Student: The target is the CATRA-Associated Small Protein domain-containing protein from Actinomadura, possibly just one domain of it. How does the starting minibinder sit on it?

Target: MEKPLQAEAIGILREVLEWRLPRVRWERVERRLDDVAGALAEGDPANLRNAVYALELSGPDRAARIEDVLVLAPPPPTRERVGELVHRLESSVETPPAQVASGREDDASAG

Starting design: SLEEILASRSADILRFRNEFLYLFDRLQDAARAAGASPAARSEIESRIFSILSPYIEEIRRRRRA

Folding the sequences together gives this model.
Amino acid sequence: MEKPLQAEAIGILREVLEWRLPRVRWERVERRLDDVAGALAEGDPANLRNAVYALELSGPDRAARIEDVLVLAPPPPTRERVGELVHRLESSVETPPAQVASGREDDASAG
Amino acid sequence: SLEEILASRSADILRFRNEFLYLFDRLQDAARAAGASPAARSEIESRIFSILSPYIEEIRRRRRA
């Protein structure tokens, strides 16, 4: 279940980079991206599926009735967030080429 | 009433989608404020999406067509 869901999530996240939306709708997309990030941090597949569904629903419509407002490409923070989430998901799906993850120099307590 | 809105017009489906996303945000905020566990929140959302699955599929089809 996790692997097909993760692949679907990656696909939709990459579509976000091609979206053109009014500014206020990008704010809702950012919230959906926060939900995806939270689901990944919690390791909750059902929560991830729900977040991905809501994200997909936030996308542009081809047959929108009236679109008098200016549409925008993803704001730079949004593009960065999408890239981070895709990277996180891709690391979960593929076999790590090196399992040695040196560089844990942070002294933060284990969470 | 939900079915009535969706059956009336395609444009009403898009308006419903926007209202749903707004209410979905409110639901998430309320569940967190009530102290619902992550599992409880996920279960509630999963039930909502399960009930709305036919409408979600129709919205997805219209977005991609």

Tutor: It uses two helices. On the first, Phe20 and Leu21 cover target Leu57, while Asp25 and Asp29 pair with target arginines. On the second, Phe49 rests against target Asn50, Tyr53 and Ala54, and arginines near the end meet target glutamates. All structures and outcomes here are computed, not measured.

Student: What does the first trial, R17M, F20I, F49M and R60Y, do?

Tutor: It ranks worse than the start, and no reliable pose emerges. Binder Arg17 had paired with target Asp61, and binder Arg60 with target Glu8 and Glu56. Losing those charges and two interface rings could each matter.

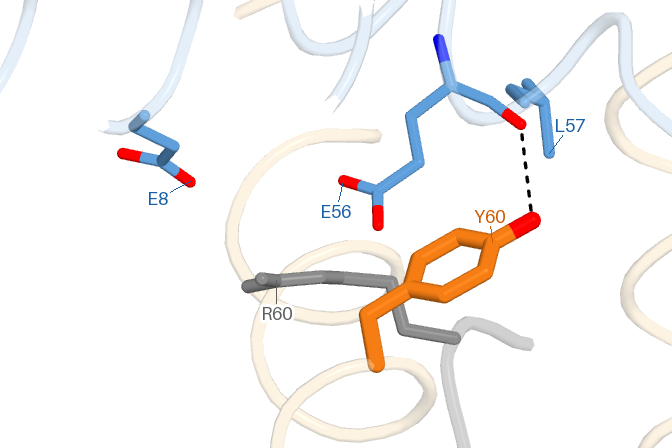
R60Y near target Glu8 and Glu56, with the old side chain gray, the new one orange and target residues blue. Here and below, any dashes link polar atoms that lie close in one sampled model; a bond that most other predictions lack is treated as absent in the text.

Student: What about A11M, R32Y and E45V?

Tutor: Predicted affinity holds about level, so the start stays. Binder positions 11 and 32 have no steady contact either way, and Val45 lies against target Asn50 as the glutamate did. The pose shifts, trading some contacts for others.

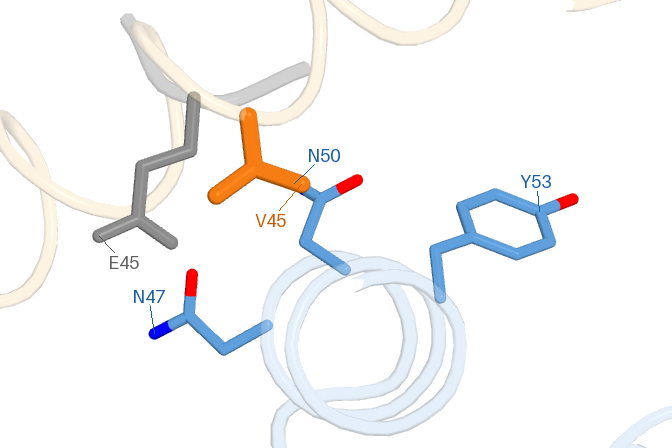
E45V beside target Asn47, Asn50 and Tyr53.

Student: And N18Y with F49A?

Tutor: Predicted affinity falls, and the binder's placement becomes uncertain. Binder Asn18 had no steady partner, whereas alanine removes the ring lying on target Tyr53 and Ala54, which makes F49A the likelier cause.

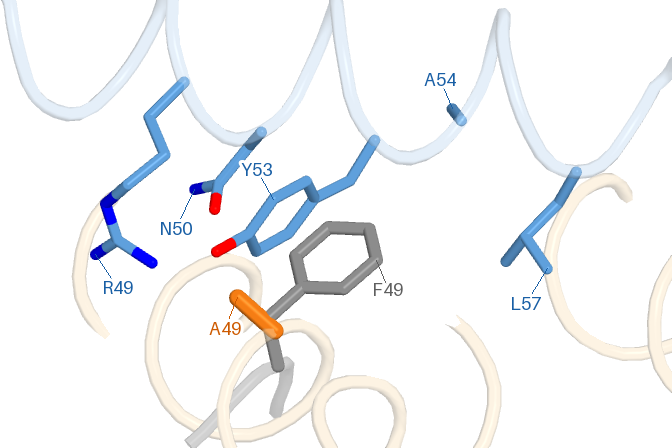
F49A beside target Asn50, Tyr53 and Ala54.

Student: How do F20I, L21I, R62K and R64M fare?

Tutor: They are expected to reduce affinity. Two binder side chains on target Leu57 change shape, and binder Arg64 loses the charge that paired with target Glu15. Without a dependable pose, the cause stays open.

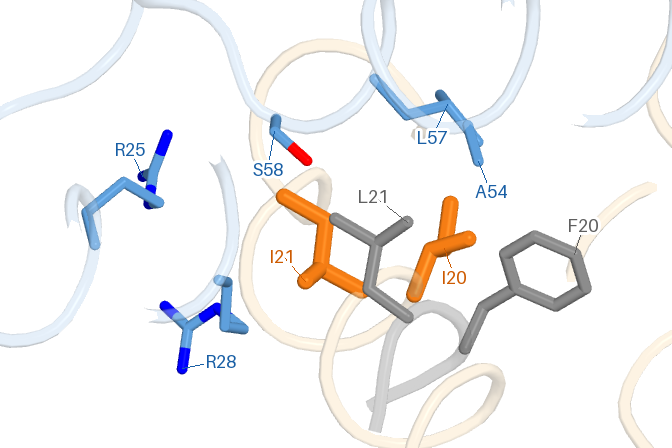
L21I and F20I near target Leu57 and Ser58.

Student: What comes of F49Y, R63E and R64E?

Tutor: This trial ranks worse, with no clear binding mode. Binder Arg63 and Arg64 both paired with target Glu15, which glutamates would probably repel. Tyrosine also adds a hydroxyl that may be costly to bury.

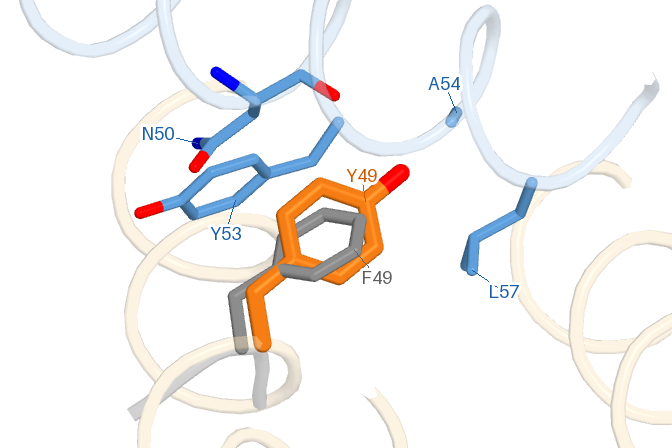
F49Y laid onto the earlier design's pose, near target Asn50, Tyr53 and Ala54.

Student: And L21K with R41K?

Tutor: Predicted affinity decreases, and the pose is unresolved. Binder Arg41 had no stable contact, but Leu21 lay against target Leu57 and Ser58. Lysine plausibly fits poorly on that partly nonpolar patch, with target arginines nearby.

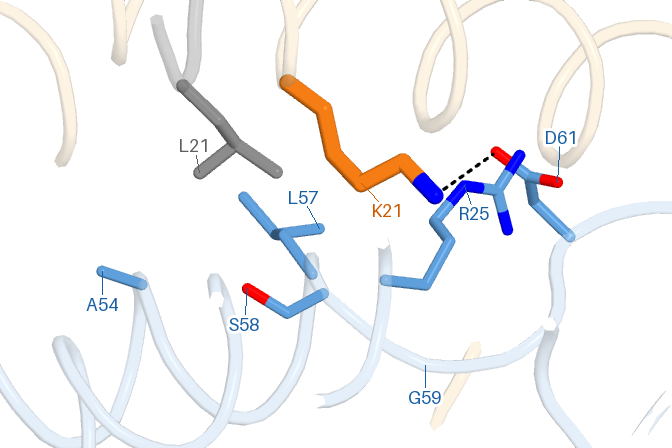
L21K near target Arg25, Leu57 and Ser58.

Student: What happens with R9F, L21I and S46T?

Tutor: Predicted affinity rises, making this the running best. Binder Ile21 keeps leucine's contacts and adds target Arg28, Thr46 preserves the hydrogen bond to target Asn50, and Phe9 finds no steady partner. Binder Arg17 also gains hydrogen bonds to the backbone of target Glu56 and Pro60. The fit may be closer, though no mutation earns the credit alone.

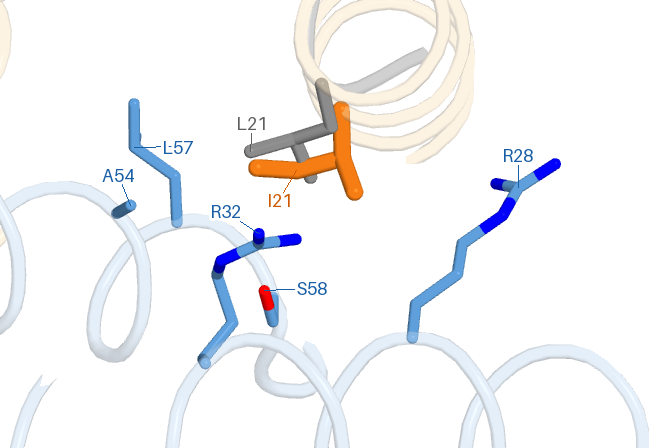
L21I among target Arg28, Leu57 and Ser58.

Student: From there, what about N18D, I21L, A39E and E57L?

Tutor: The combination ranks better and is carried forward. Binder Asp18 turns a hydrogen bond with target Arg25 into a salt bridge, and replacing binder Glu57 removes a negative charge near target Glu8. Better charge matching may explain the gain. Binder Glu39 has no steady contact, and the restored Leu21 gives up target Arg28, so isoleucine there appears dispensable.

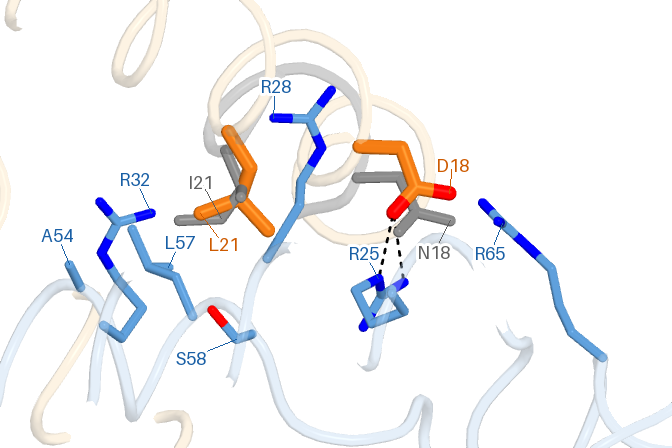
I21L and N18D near target Arg25, Arg28 and Leu57.

Student: How about D29E and R41I?

Tutor: They are expected to reduce affinity. Binder Asp29 had a salt bridge to target Arg31 that the longer Glu29 fails to make, and neighbouring Asp25 and Gln28 lose contacts too. With binder position 41 still disengaged, this suggests that reach matters as well as charge.

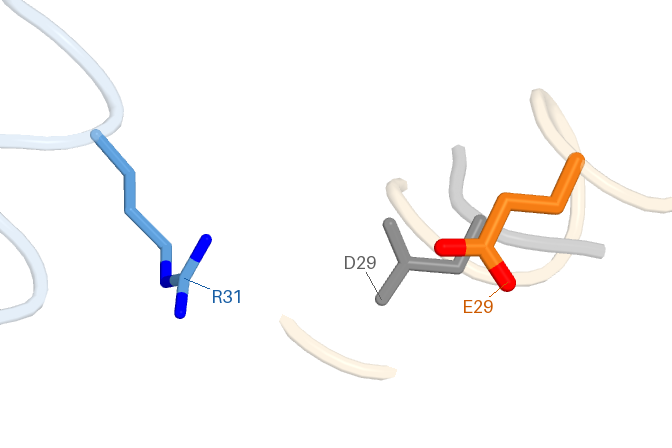
D29E beside target Arg31.

Student: And L14E, F49N, I56W and R63H?

Tutor: Predicted affinity falls sharply, leaving no trustworthy pose. Binder Leu14 touched target Asp61, which glutamate could repel. The binder also loses the Phe49 ring and Arg63's salt bridges, while tryptophan may crowd the space Ile56 filled against target Tyr53 and Leu57.

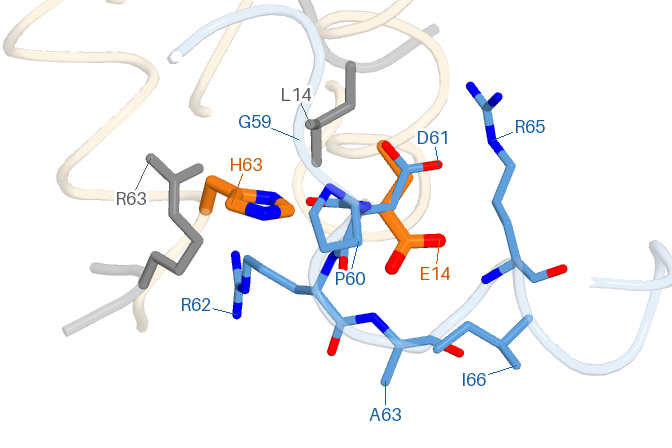
R63H and L14E laid onto the earlier design's pose, near target Pro60, Asp61 and Arg62.

Student: What do L14W and L57F do?

Tutor: They are expected to enhance affinity, and both join the running best. Binder Trp14 lies against target Asp61 as leucine did, perhaps covering more surface, while Phe57 has no lasting contact. Binder Arg63 gains hydrogen bonds to the backbone of target Gly59 and Pro60, although some contacts disappear, including binder Asp18's salt bridge.

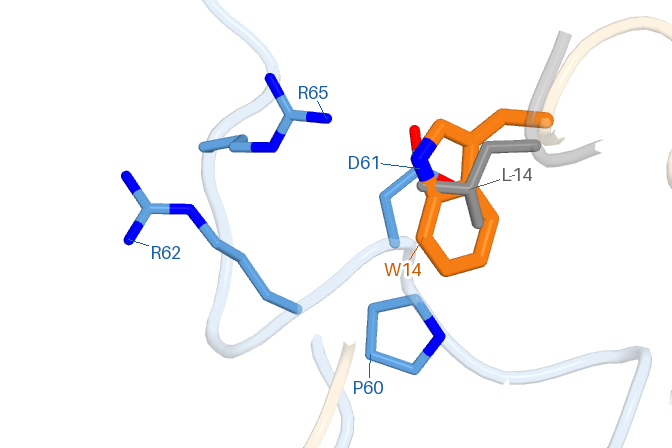
L14W beside target Pro60, Asp61 and Arg62.

Student: What about D25L with Y55W?

Tutor: That ranks far worse, and the binder cannot be placed reliably. Binder Asp25 paired with target Arg28, Arg31 and Arg32, which leucine cannot do. Binder Tyr55 only grazed target Leu57, so the lost acid is the stronger suspect, though tryptophan's bulk could contribute.

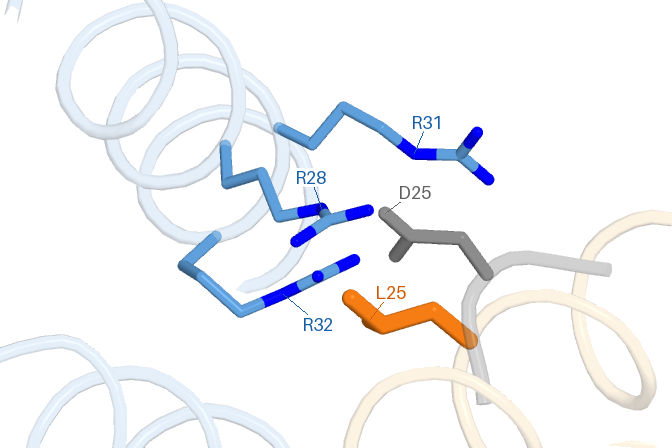
D25L laid onto the earlier design's pose, among target Arg28, Arg31 and Arg32.

Student: And S53E alone?

Tutor: Predicted affinity increases, and the mutation is kept. Binder Ser53, on the second helix, had no steady contact; Glu53 hydrogen-bonds to target Tyr53 and rests against it. This gain belongs to a single mutation, probably because the longer side chain can reach the tyrosine.

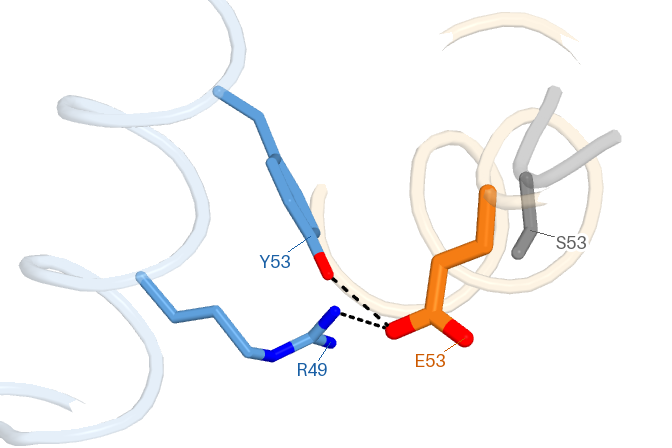
S53E near target Arg49 and Tyr53.

Student: How do R17V, Y22K, S42G and F49L turn out?

Tutor: Predicted affinity decreases greatly. Binder Val17 merely brushes target Leu57, losing arginine's bonds to the target backbone and target Asp61. Binder Gly42 trades hydrogen bonds with target Asp44 and Asn47 for a backbone bond to target Asn50, and binder Leu49 misses target Ala54. Binder position 22 stays marginal. Several losses probably add up.

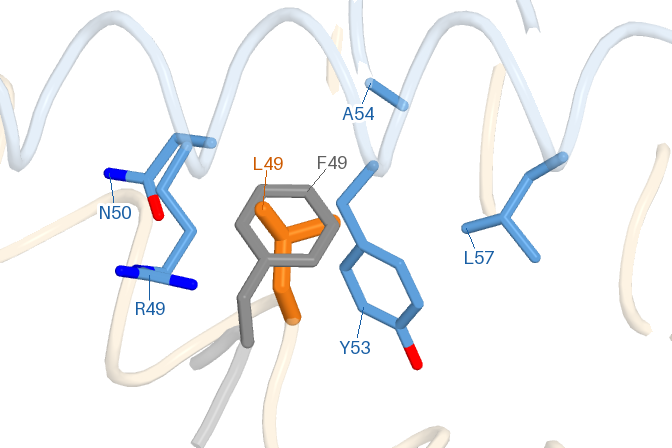
F49L beside target Asn50, Tyr53 and Ala54.

Student: What about Y22D and Q28R?

Tutor: The pair ranks worse. Binder Gln28 hydrogen-bonded to target Arg31, Arg32 and Asp35; arginine pairs with that aspartate but puts positive charge beside target Arg32. Binder Asp22 loses tyrosine's faint contact with target Arg28.

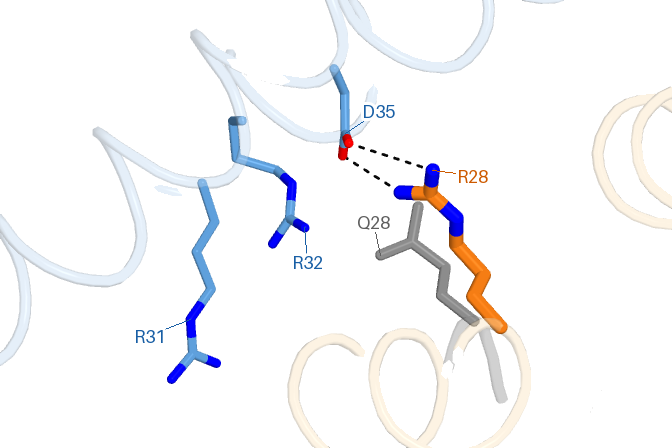
Q28R among target Arg31, Arg32 and Asp35.

Student: And Q28R with S50T and I59V?

Tutor: Predicted affinity again falls below the running best. Binder positions 50 and 59 hardly engage the target before or after, and the arginine meets the same mixed charges. Both Q28R trials lose binder Phe24's contact with target Arg32 and binder Asp25's bridge to target Arg28, which implicates the shared mutation without isolating it.

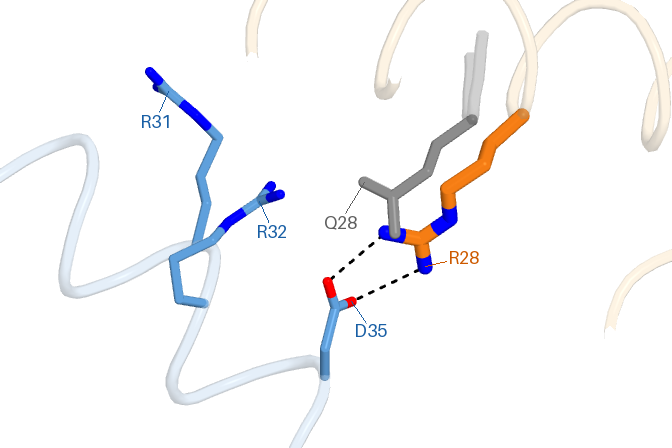
Q28R beside target Arg31, Arg32 and Asp35.

Student: Which design is best overall?

Tutor: The one completed by S53E, which ranks far better than the start and has a confidently predicted interface. Relative to the start, it carries R9F, L14W, N18D, A39E, S46T, S53E and E57F.

Final design: SLEEILASFSADIWRFRDEFLYLFDRLQDAARAAGASPEARSEIETRIFSILEPYIFEIRRRRRA

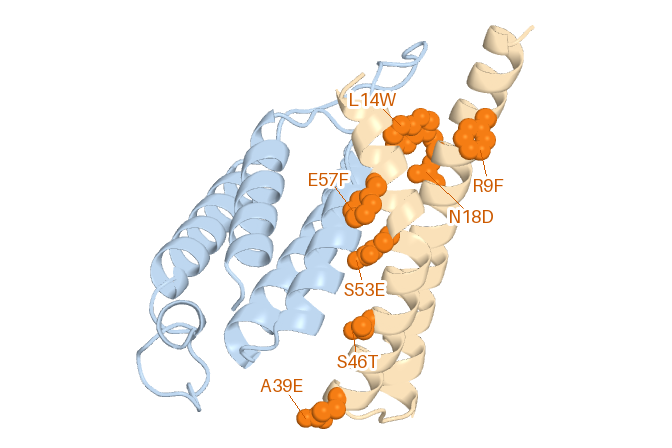
The final complex, with the target pale blue, the binder pale orange and side chains that differ from the start as orange spheres.

Student: So what does this target want from a binder?

Tutor: The predictions favor a nonpolar centre edged with matched polar groups. Binder Phe20, Leu21 and Ile56 cover target Leu57, with isoleucine also tolerated at 21, and binder Phe49 lies on target Tyr53 and Ala54. Every trial replacing Phe49 ranks worse, though always alongside other mutations.

Facing target Arg28, Arg31 and Arg32, they favor short acids at binder positions 25 and 29 and neutral glutamine at 28. Along the target loop from Gly59 to Arg62, they favor arginines at binder positions 17 and 63 to bond with the backbone, plus a large nonpolar residue at 14. Binder Arg60 meets target Glu8 and Glu56, small hydroxyl side chains at binder positions 42 and 46 bond to target Asn47 and Asn50, and binder Glu53, the only gain shown in isolation, reaches target Tyr53.

They disfavor designs that strip the binder of Arg17 or Asp25, lengthen its Asp29, put positive charge at 21 or 28, or put acids at 14, 63 or 64. Each of those cautions is inferred from mutations made in combination.